# Shaping a minibinder against an acetyltransferase

The starting design is a 92-residue minibinder that lays the strands and loops of a β-sheet against its target, 2,3,4,5-tetrahydropyridine-2,6-dicarboxylate N-acetyltransferase. Every structure and binding outcome here is computed, not measured.

Target sequence: MSALQRLDRFALAPGQRGRSALTVQLWWTVQATLFRWSPQVAYGFRRWLLRCFGAQVGRKVLIRPTATVTYPWKVQIGDYAWIGDEAVIYSLGPIQIGAHAVVSQRSYLCAADHDAGQPEFPLRERAVRIEDGAWVATDVFIGPGVTVGREAVIGARSSVFRNMPPAMVCHGNPCRPIRPRQAGPA

Starting binder: MSSEVKYFKSFDDAFDEILKEKDAENGSYYVTFEDRGFLIFVQIDYDDPNILNIYVSRVRDGRYKPLFIFEVRKDALEGFREKLKELLRGVR

In silico complex, binder last:
Amino acid sequence: MSALQRLDRFALAPGQRGRSALTVQLWWTVQATLFRWSPQVAYGFRRWLLRCFGAQVGRKVLIRPTATVTYPWKVQIGDYAWIGDEAVIYSLGPIQIGAHAVVSQRSYLCAADHDAGQPEFPLRERAVRIEDGAWVATDVFIGPGVTVGREAVIGARSSVFRNMPPAMVCHGNPCRPIRPRQAGPA
Amino acid sequence: MSSEVKYFKSFDDAFDEILKEKDAENGSYYVTFEDRGFLIFVQIDYDDPNILNIYVSRVRDGRYKPLFIFEVRKDALEGFREKLKELLRGVR
């Protein structure tokens, strides 16, 4: 019998999922079928499905069918955002993706962790925010409670465990700001 | 951990808050100074907890233009107030 971790004592706090178990199961079934196997070009259909399950999804959002969303009712996605192939919106806690933001392929937005200091291993919701115009490149891990500032760039394969300042190019493991984001030609 | 931007109409009030919160992992402070908007993002250095990395951006029409990046020791932070104020006066 482990003294430091007792998963037999684990329980989700009442209401932590934000919806009934039936609704959660229905969403996961819909995501595994209708959402996942929709034609790639059916962006409007995928926006509609997410809205049906309580997500706030802006106009012209492009989300690929292979992207996953844990609890859509905890997600806000601003106008014109892009969500790439196999991106994971792990929305056990709130996730906010700003207008014109890009979450590129295989990136993981992690809005929860566990308190490993308690044997019950309780879930902690830790909100993630990708601010307007930020670009999270491919294969990035965005850790619990992190805000990526407006128009920041997070370089591919970075691990982000602290907030990143706006308008900076950031990279690394751990991710650090490295230089100002350059304005492109108009 | 706070991700909330704190808004100020006085540079000195904003700087007083930066001083008060110098031991926080990070902080974001928006200040209107002489009718110009600035965002000051302050973060404890990854390698030296006695150093603050300070990122200053000009904010205009919702756009953020990075202006300055500083590394300031916590024990020199009060003395940095007037230098930063002078630098901001020179920004358009």

The binder's Glu25, Asn26, Gln43 and Ile44 gather around the target's Arg162 and Asn163. Its Leu39, Phe41, Tyr55, Tyr64, Pro66 and Ile69 cover a largely nonpolar patch including target Pro165, Pro166 and Met168, while its Tyr46 and Asp47 meet target Arg176.

Each step tests a binder mutation against the baseline, the best design so far.

## Step 1

Problem: Gln43 lies against target Arg162 and hydrogen-bonds to the backbone of target Asn163. What does mutating glutamine 43 to serine do?

Solution: The predicted effect is strongly negative, and no reliable binding arrangement emerges. Serine is polar too, but probably too short to reach that backbone.

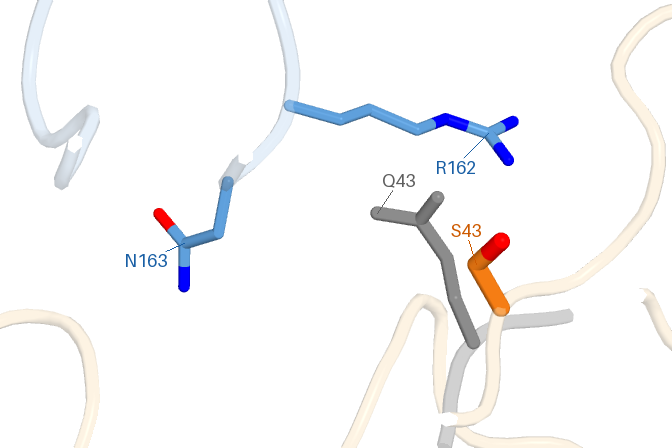
Glutamine 43 to serine beside target Arg162 and Asn163, with the old side chain gray, the new one orange and target residues blue. These views use one predicted model apiece and draw its polar contacts as dashes; some don't hold up in repeat predictions, and the text doesn't count them.

## Step 2

Problem: Tyr46 rests against the target's Arg162, Pro174 and Arg176. How does tyrosine 46 to arginine fare?

Solution: The calculation disfavors it and cannot place the binder with confidence. A positive charge between two target arginines is likely repelled.

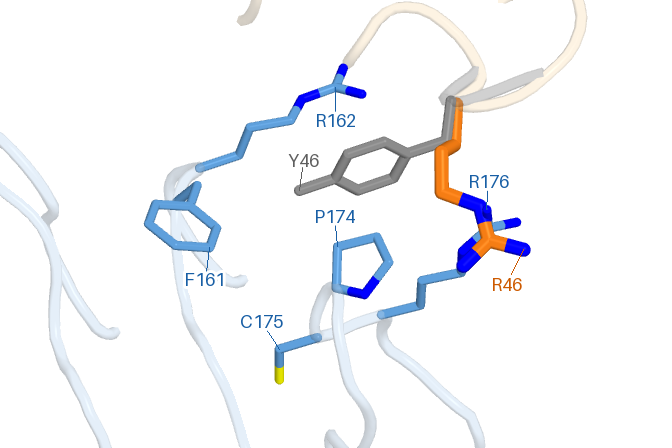
Tyrosine 46 to arginine, overlaid on the earlier pose, near target Arg162, Pro174 and Arg176.

## Step 3

Problem: Gln43 touches target Arg162 and bonds to the target's Asn163 backbone. What about glutamine 43 to histidine?

Solution: The predicted effect is negative, with the docking left uncertain. Histidine can form hydrogen bonds, but its rigid ring may not reproduce glutamine's reach and angle.

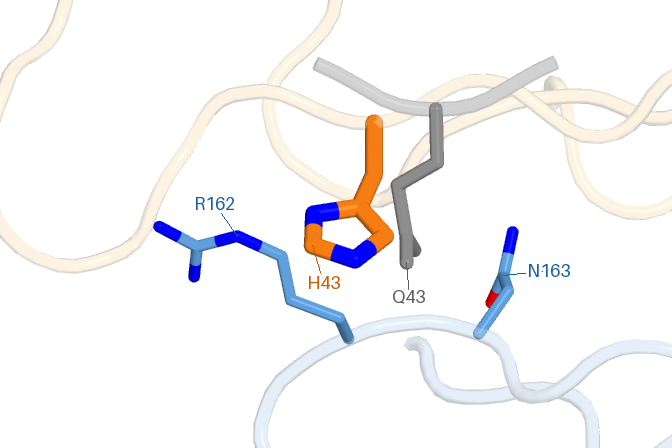
Glutamine 43 to histidine beside target Arg162 and Asn163.

## Step 4

Problem: Ser2, in a loop, has no consistent contact with the target. What follows from serine 2 to leucine?

Solution: The prediction is essentially unchanged, so the baseline stays. Leucine grazes target Gln96 and Arg129, probably too lightly to matter, and binder Glu25 loses a backbone hydrogen bond to target Arg162.

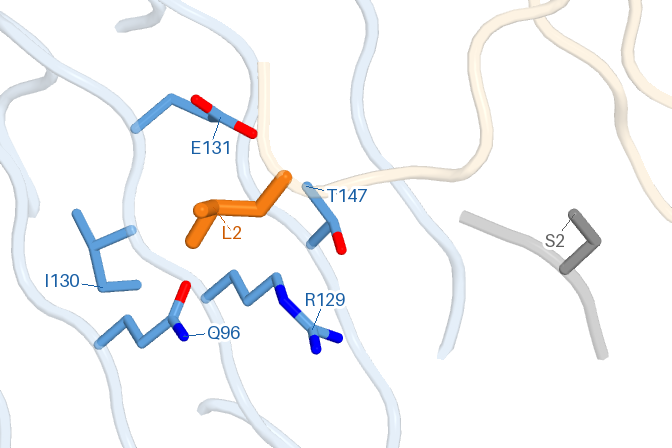
Serine 2 to leucine near target Gln96, Arg129 and Thr147, with the old binder overlaid on the new pose.

## Step 5

Problem: Phe33, on the second strand, makes no lasting target contact. Does phenylalanine 33 to tyrosine matter?

Solution: The calculation is indifferent, and the mutation is not kept. Tyrosine finds no target partner either. Binder Glu25 again loses its backbone bond to target Arg162, suggesting that this bond is marginal.

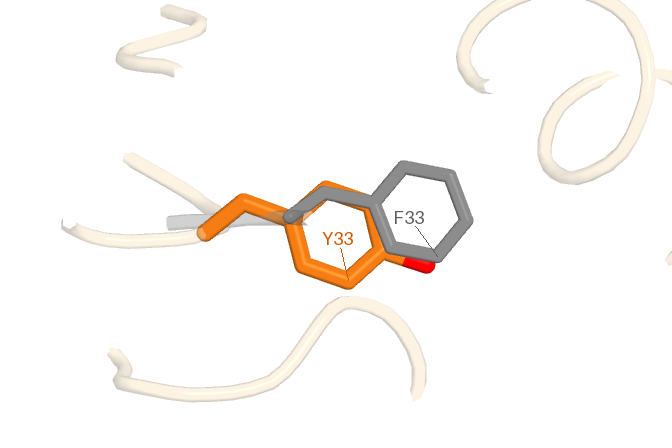
Phenylalanine 33 to tyrosine, with no target residue close enough to draw.

## Step 6

Problem: Ile44 hydrogen-bonds through its backbone to target Arg162. What happens with isoleucine 44 to phenylalanine?

Solution: This mutation is disfavored by the calculation, which yields no dependable complex. A backbone bond needs no particular side chain, so the larger ring may instead disturb the strand presenting it.

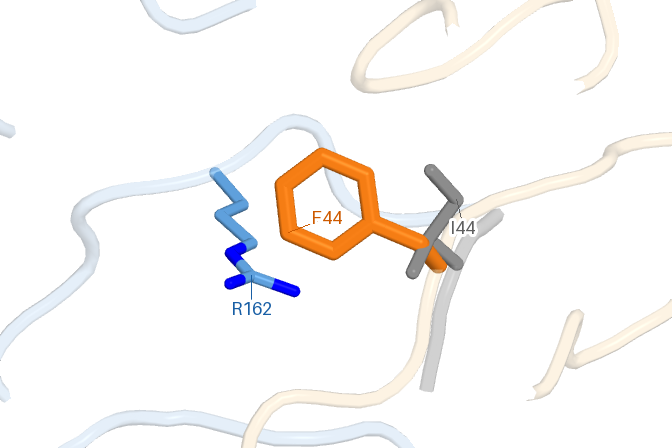
Isoleucine 44 to phenylalanine near target Arg162.

## Step 7

Problem: Phe41 sits against target Asn163 and Pro165. What comes of phenylalanine 41 to tryptophan?

Solution: The predicted effect is negative, and the binder's placement becomes doubtful. The double ring may be too large for this spot.

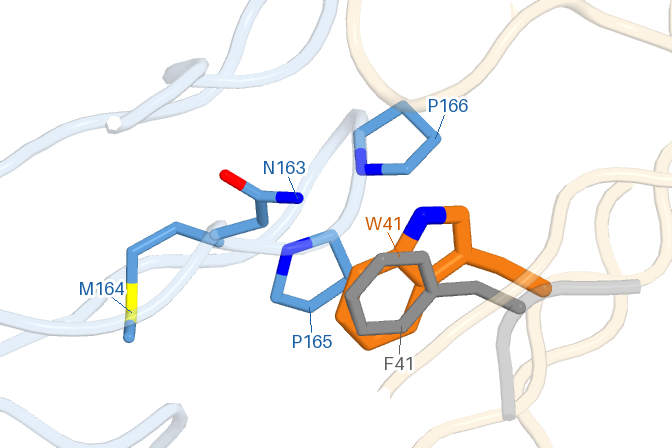
Phenylalanine 41 to tryptophan beside target Asn163 through Pro166.

## Step 8

Problem: Leu39, on the third strand, contacts target Pro166. How does leucine 39 to phenylalanine compare?

Solution: The calculation favors it, and Phe39 enters the baseline. The partner is still target Pro166, but a flat aromatic face probably fits the proline ring better.

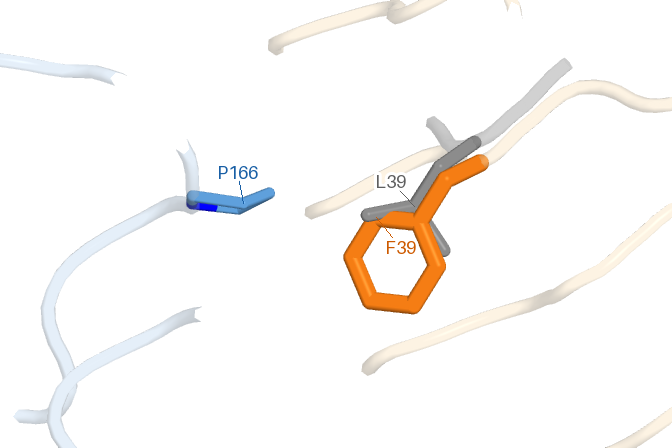
Leucine 39 to phenylalanine beside target Pro166.

## Step 9

Problem: In this baseline, Phe41 touches target Asn163, Met164 and Pro165. What does phenylalanine 41 to tyrosine do?

Solution: It is strongly disfavored by the calculation, with no trustworthy pose. The added hydroxyl may crowd the site or be buried without a partner.

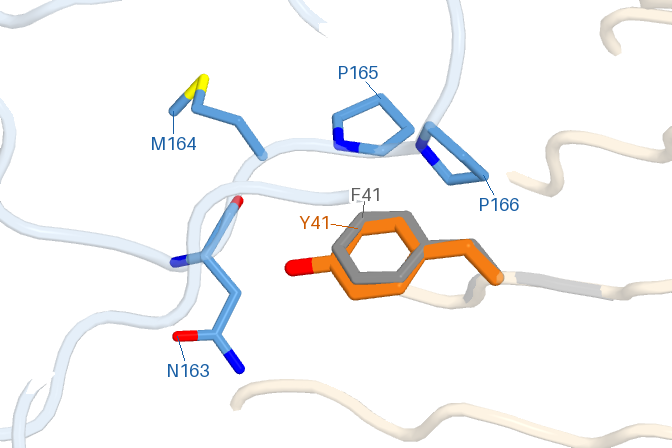
Phenylalanine 41 to tyrosine, overlaid on the earlier pose, beside target Asn163 through Pro166.

## Step 10

Problem: Phe41 covers the target from Asn163 to Pro165. And phenylalanine 41 to valine?

Solution: Here the predicted effect is sharply negative, and the complex is unresolved. Valine likely leaves a gap. With both larger and smaller replacements disfavored, the site seems closely matched to phenylalanine.

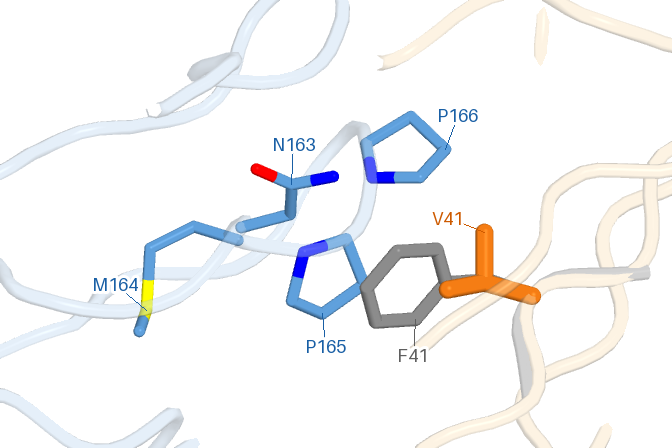
Phenylalanine 41 to valine, overlaid on the earlier pose, beside target Asn163 through Pro166.

## Step 11

Problem: Asp13, in the first helix, does not engage the target. What results from aspartate 13 to glutamate?

Solution: The predicted effect is neutral, leaving the baseline as it is. Glutamate keeps the charge and also stays clear of the target.

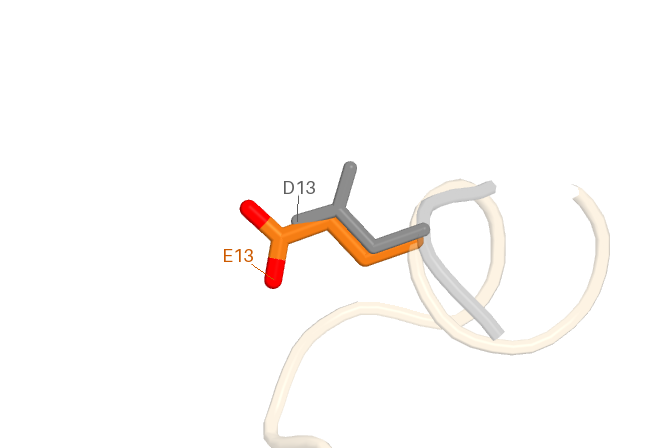
Aspartate 13 to glutamate, with no target residue close enough to draw.

## Step 12

Problem: Ser57, on the fourth strand, only brushes target Pro166. What does serine 57 to tyrosine change?

Solution: The predicted effect is strongly positive, and Tyr57 joins Phe39 in the baseline. Tyrosine lies against target Pro166 and hydrogen-bonds to its backbone. Its length apparently closes a gap, offering both a ring and a hydroxyl.

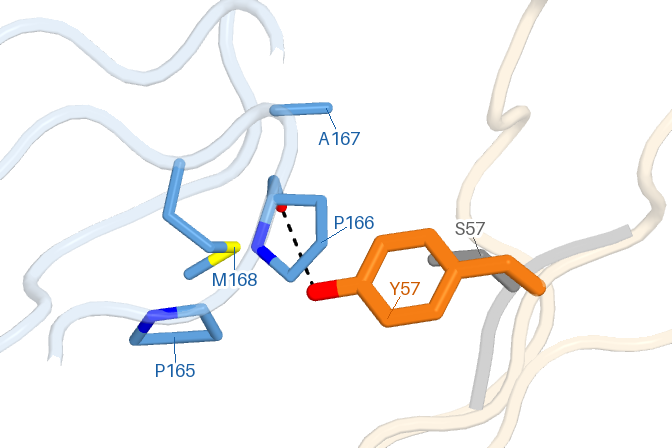
Serine 57 to tyrosine beside target Pro165 through Met168.

## Step 13

Problem: Ser3 leans on target Thr147. How does serine 3 to tyrosine turn out?

Solution: The calculation shows no real preference, so serine stays. Tyrosine skims target Arg129, Thr147 and Asn163, and such glancing contacts from a terminal loop probably add little.

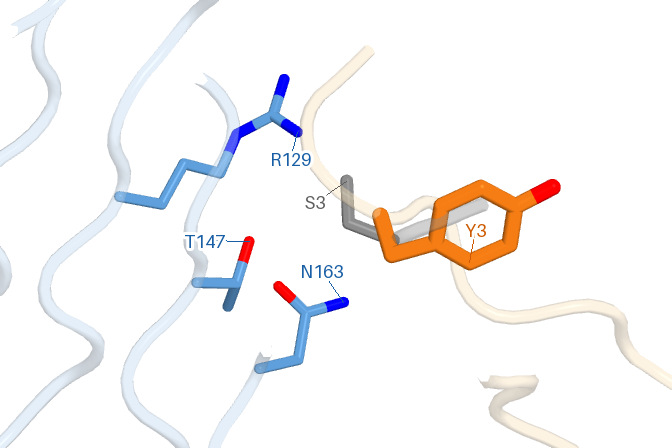
Serine 3 to tyrosine near target Arg129, Thr147 and Asn163.

## Step 14

Problem: Thr32, on the second strand, has no regular target contact. What is the effect of threonine 32 to isoleucine?

Solution: The calculation heavily disfavors it and finds no convincing binding mode. Interface contacts do not explain this; threonine may support the binder's own fold.

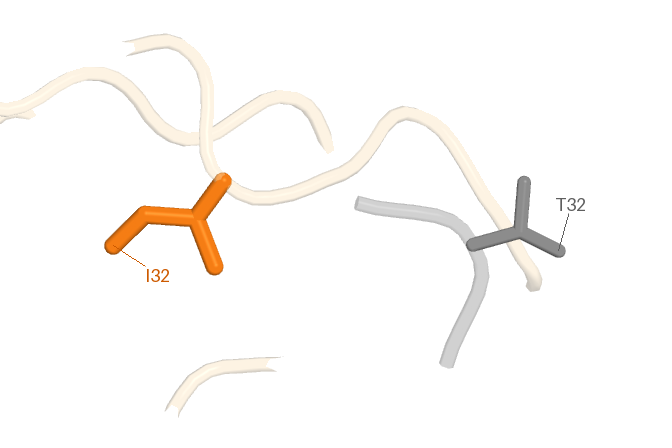
Threonine 32 to isoleucine, overlaid on the earlier pose, with no target residue close enough to draw.

## Step 15

Problem: Phe39 rests on target Pro166. What happens with phenylalanine 39 to isoleucine?

Solution: The predicted effect is strongly negative. Isoleucine makes no stable target contact, and binder Tyr30 and Phe41 now meet Pro166. Binder Glu25 loses its contact and salt bridge with target Arg162, and binder Asn26 its hydrogen bond to target Asn163. Since leucine also reached the proline, isoleucine's branching near the backbone may be at fault, letting the interface shift.

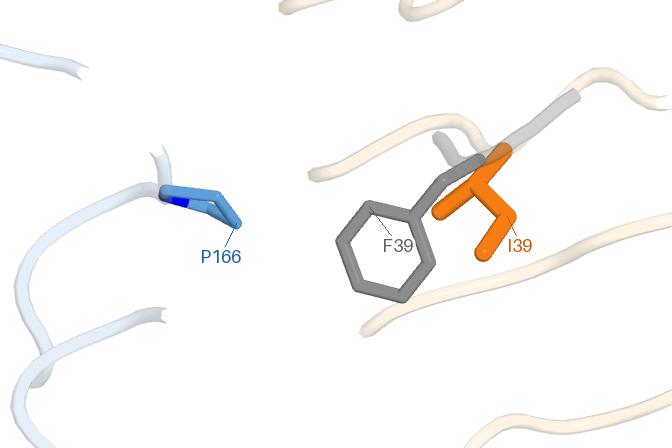
Phenylalanine 39 to isoleucine near target Pro166.

## The resulting design

The best design carries leucine 39 to phenylalanine and serine 57 to tyrosine. The calculation favors it strongly over the start and models its interface confidently.

Final binder: MSSEVKYFKSFDDAFDEILKEKDAENGSYYVTFEDRGFFIFVQIDYDDPNILNIYVYRVRDGRYKPLFIFEVRKDALEGFREKLKELLRGVR

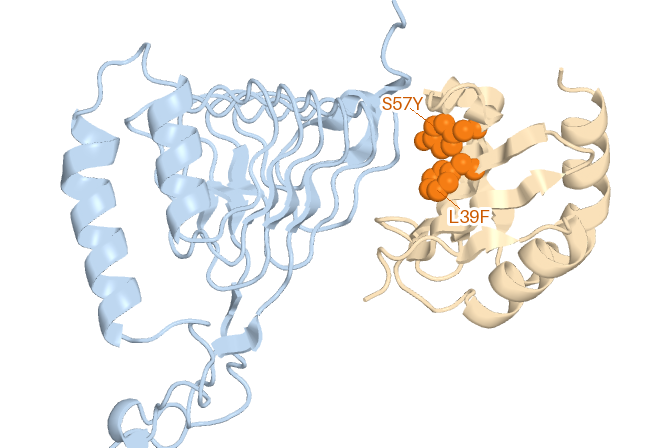
The whole final complex, with the target pale blue, the binder pale orange and the mutated side chains as orange spheres.

## What this target wants

The predictions favor aromatic rings around the target's Pro165 and Pro166: phenylalanine at binder positions 39 and 41, and tyrosine at 57, where it also bonds to the target backbone. Binder Tyr55, Tyr64, Pro66 and Ile69 extend this surface, though they are untested.

Around target Arg162, Asn163 and Arg176, the predictions favor keeping the binder's Gln43, Ile44 and Tyr46. Its Glu25 and Asp47 supply salt bridges and Asn26 a hydrogen bond, also untested.

The calculations argue against positive charge at binder position 46, serine or histidine at 43, phenylalanine at 44, any tested replacement at 41, and isoleucine at 39 or 32. The mutations tried at 2, 3, 13 and 33 offer no predicted gain.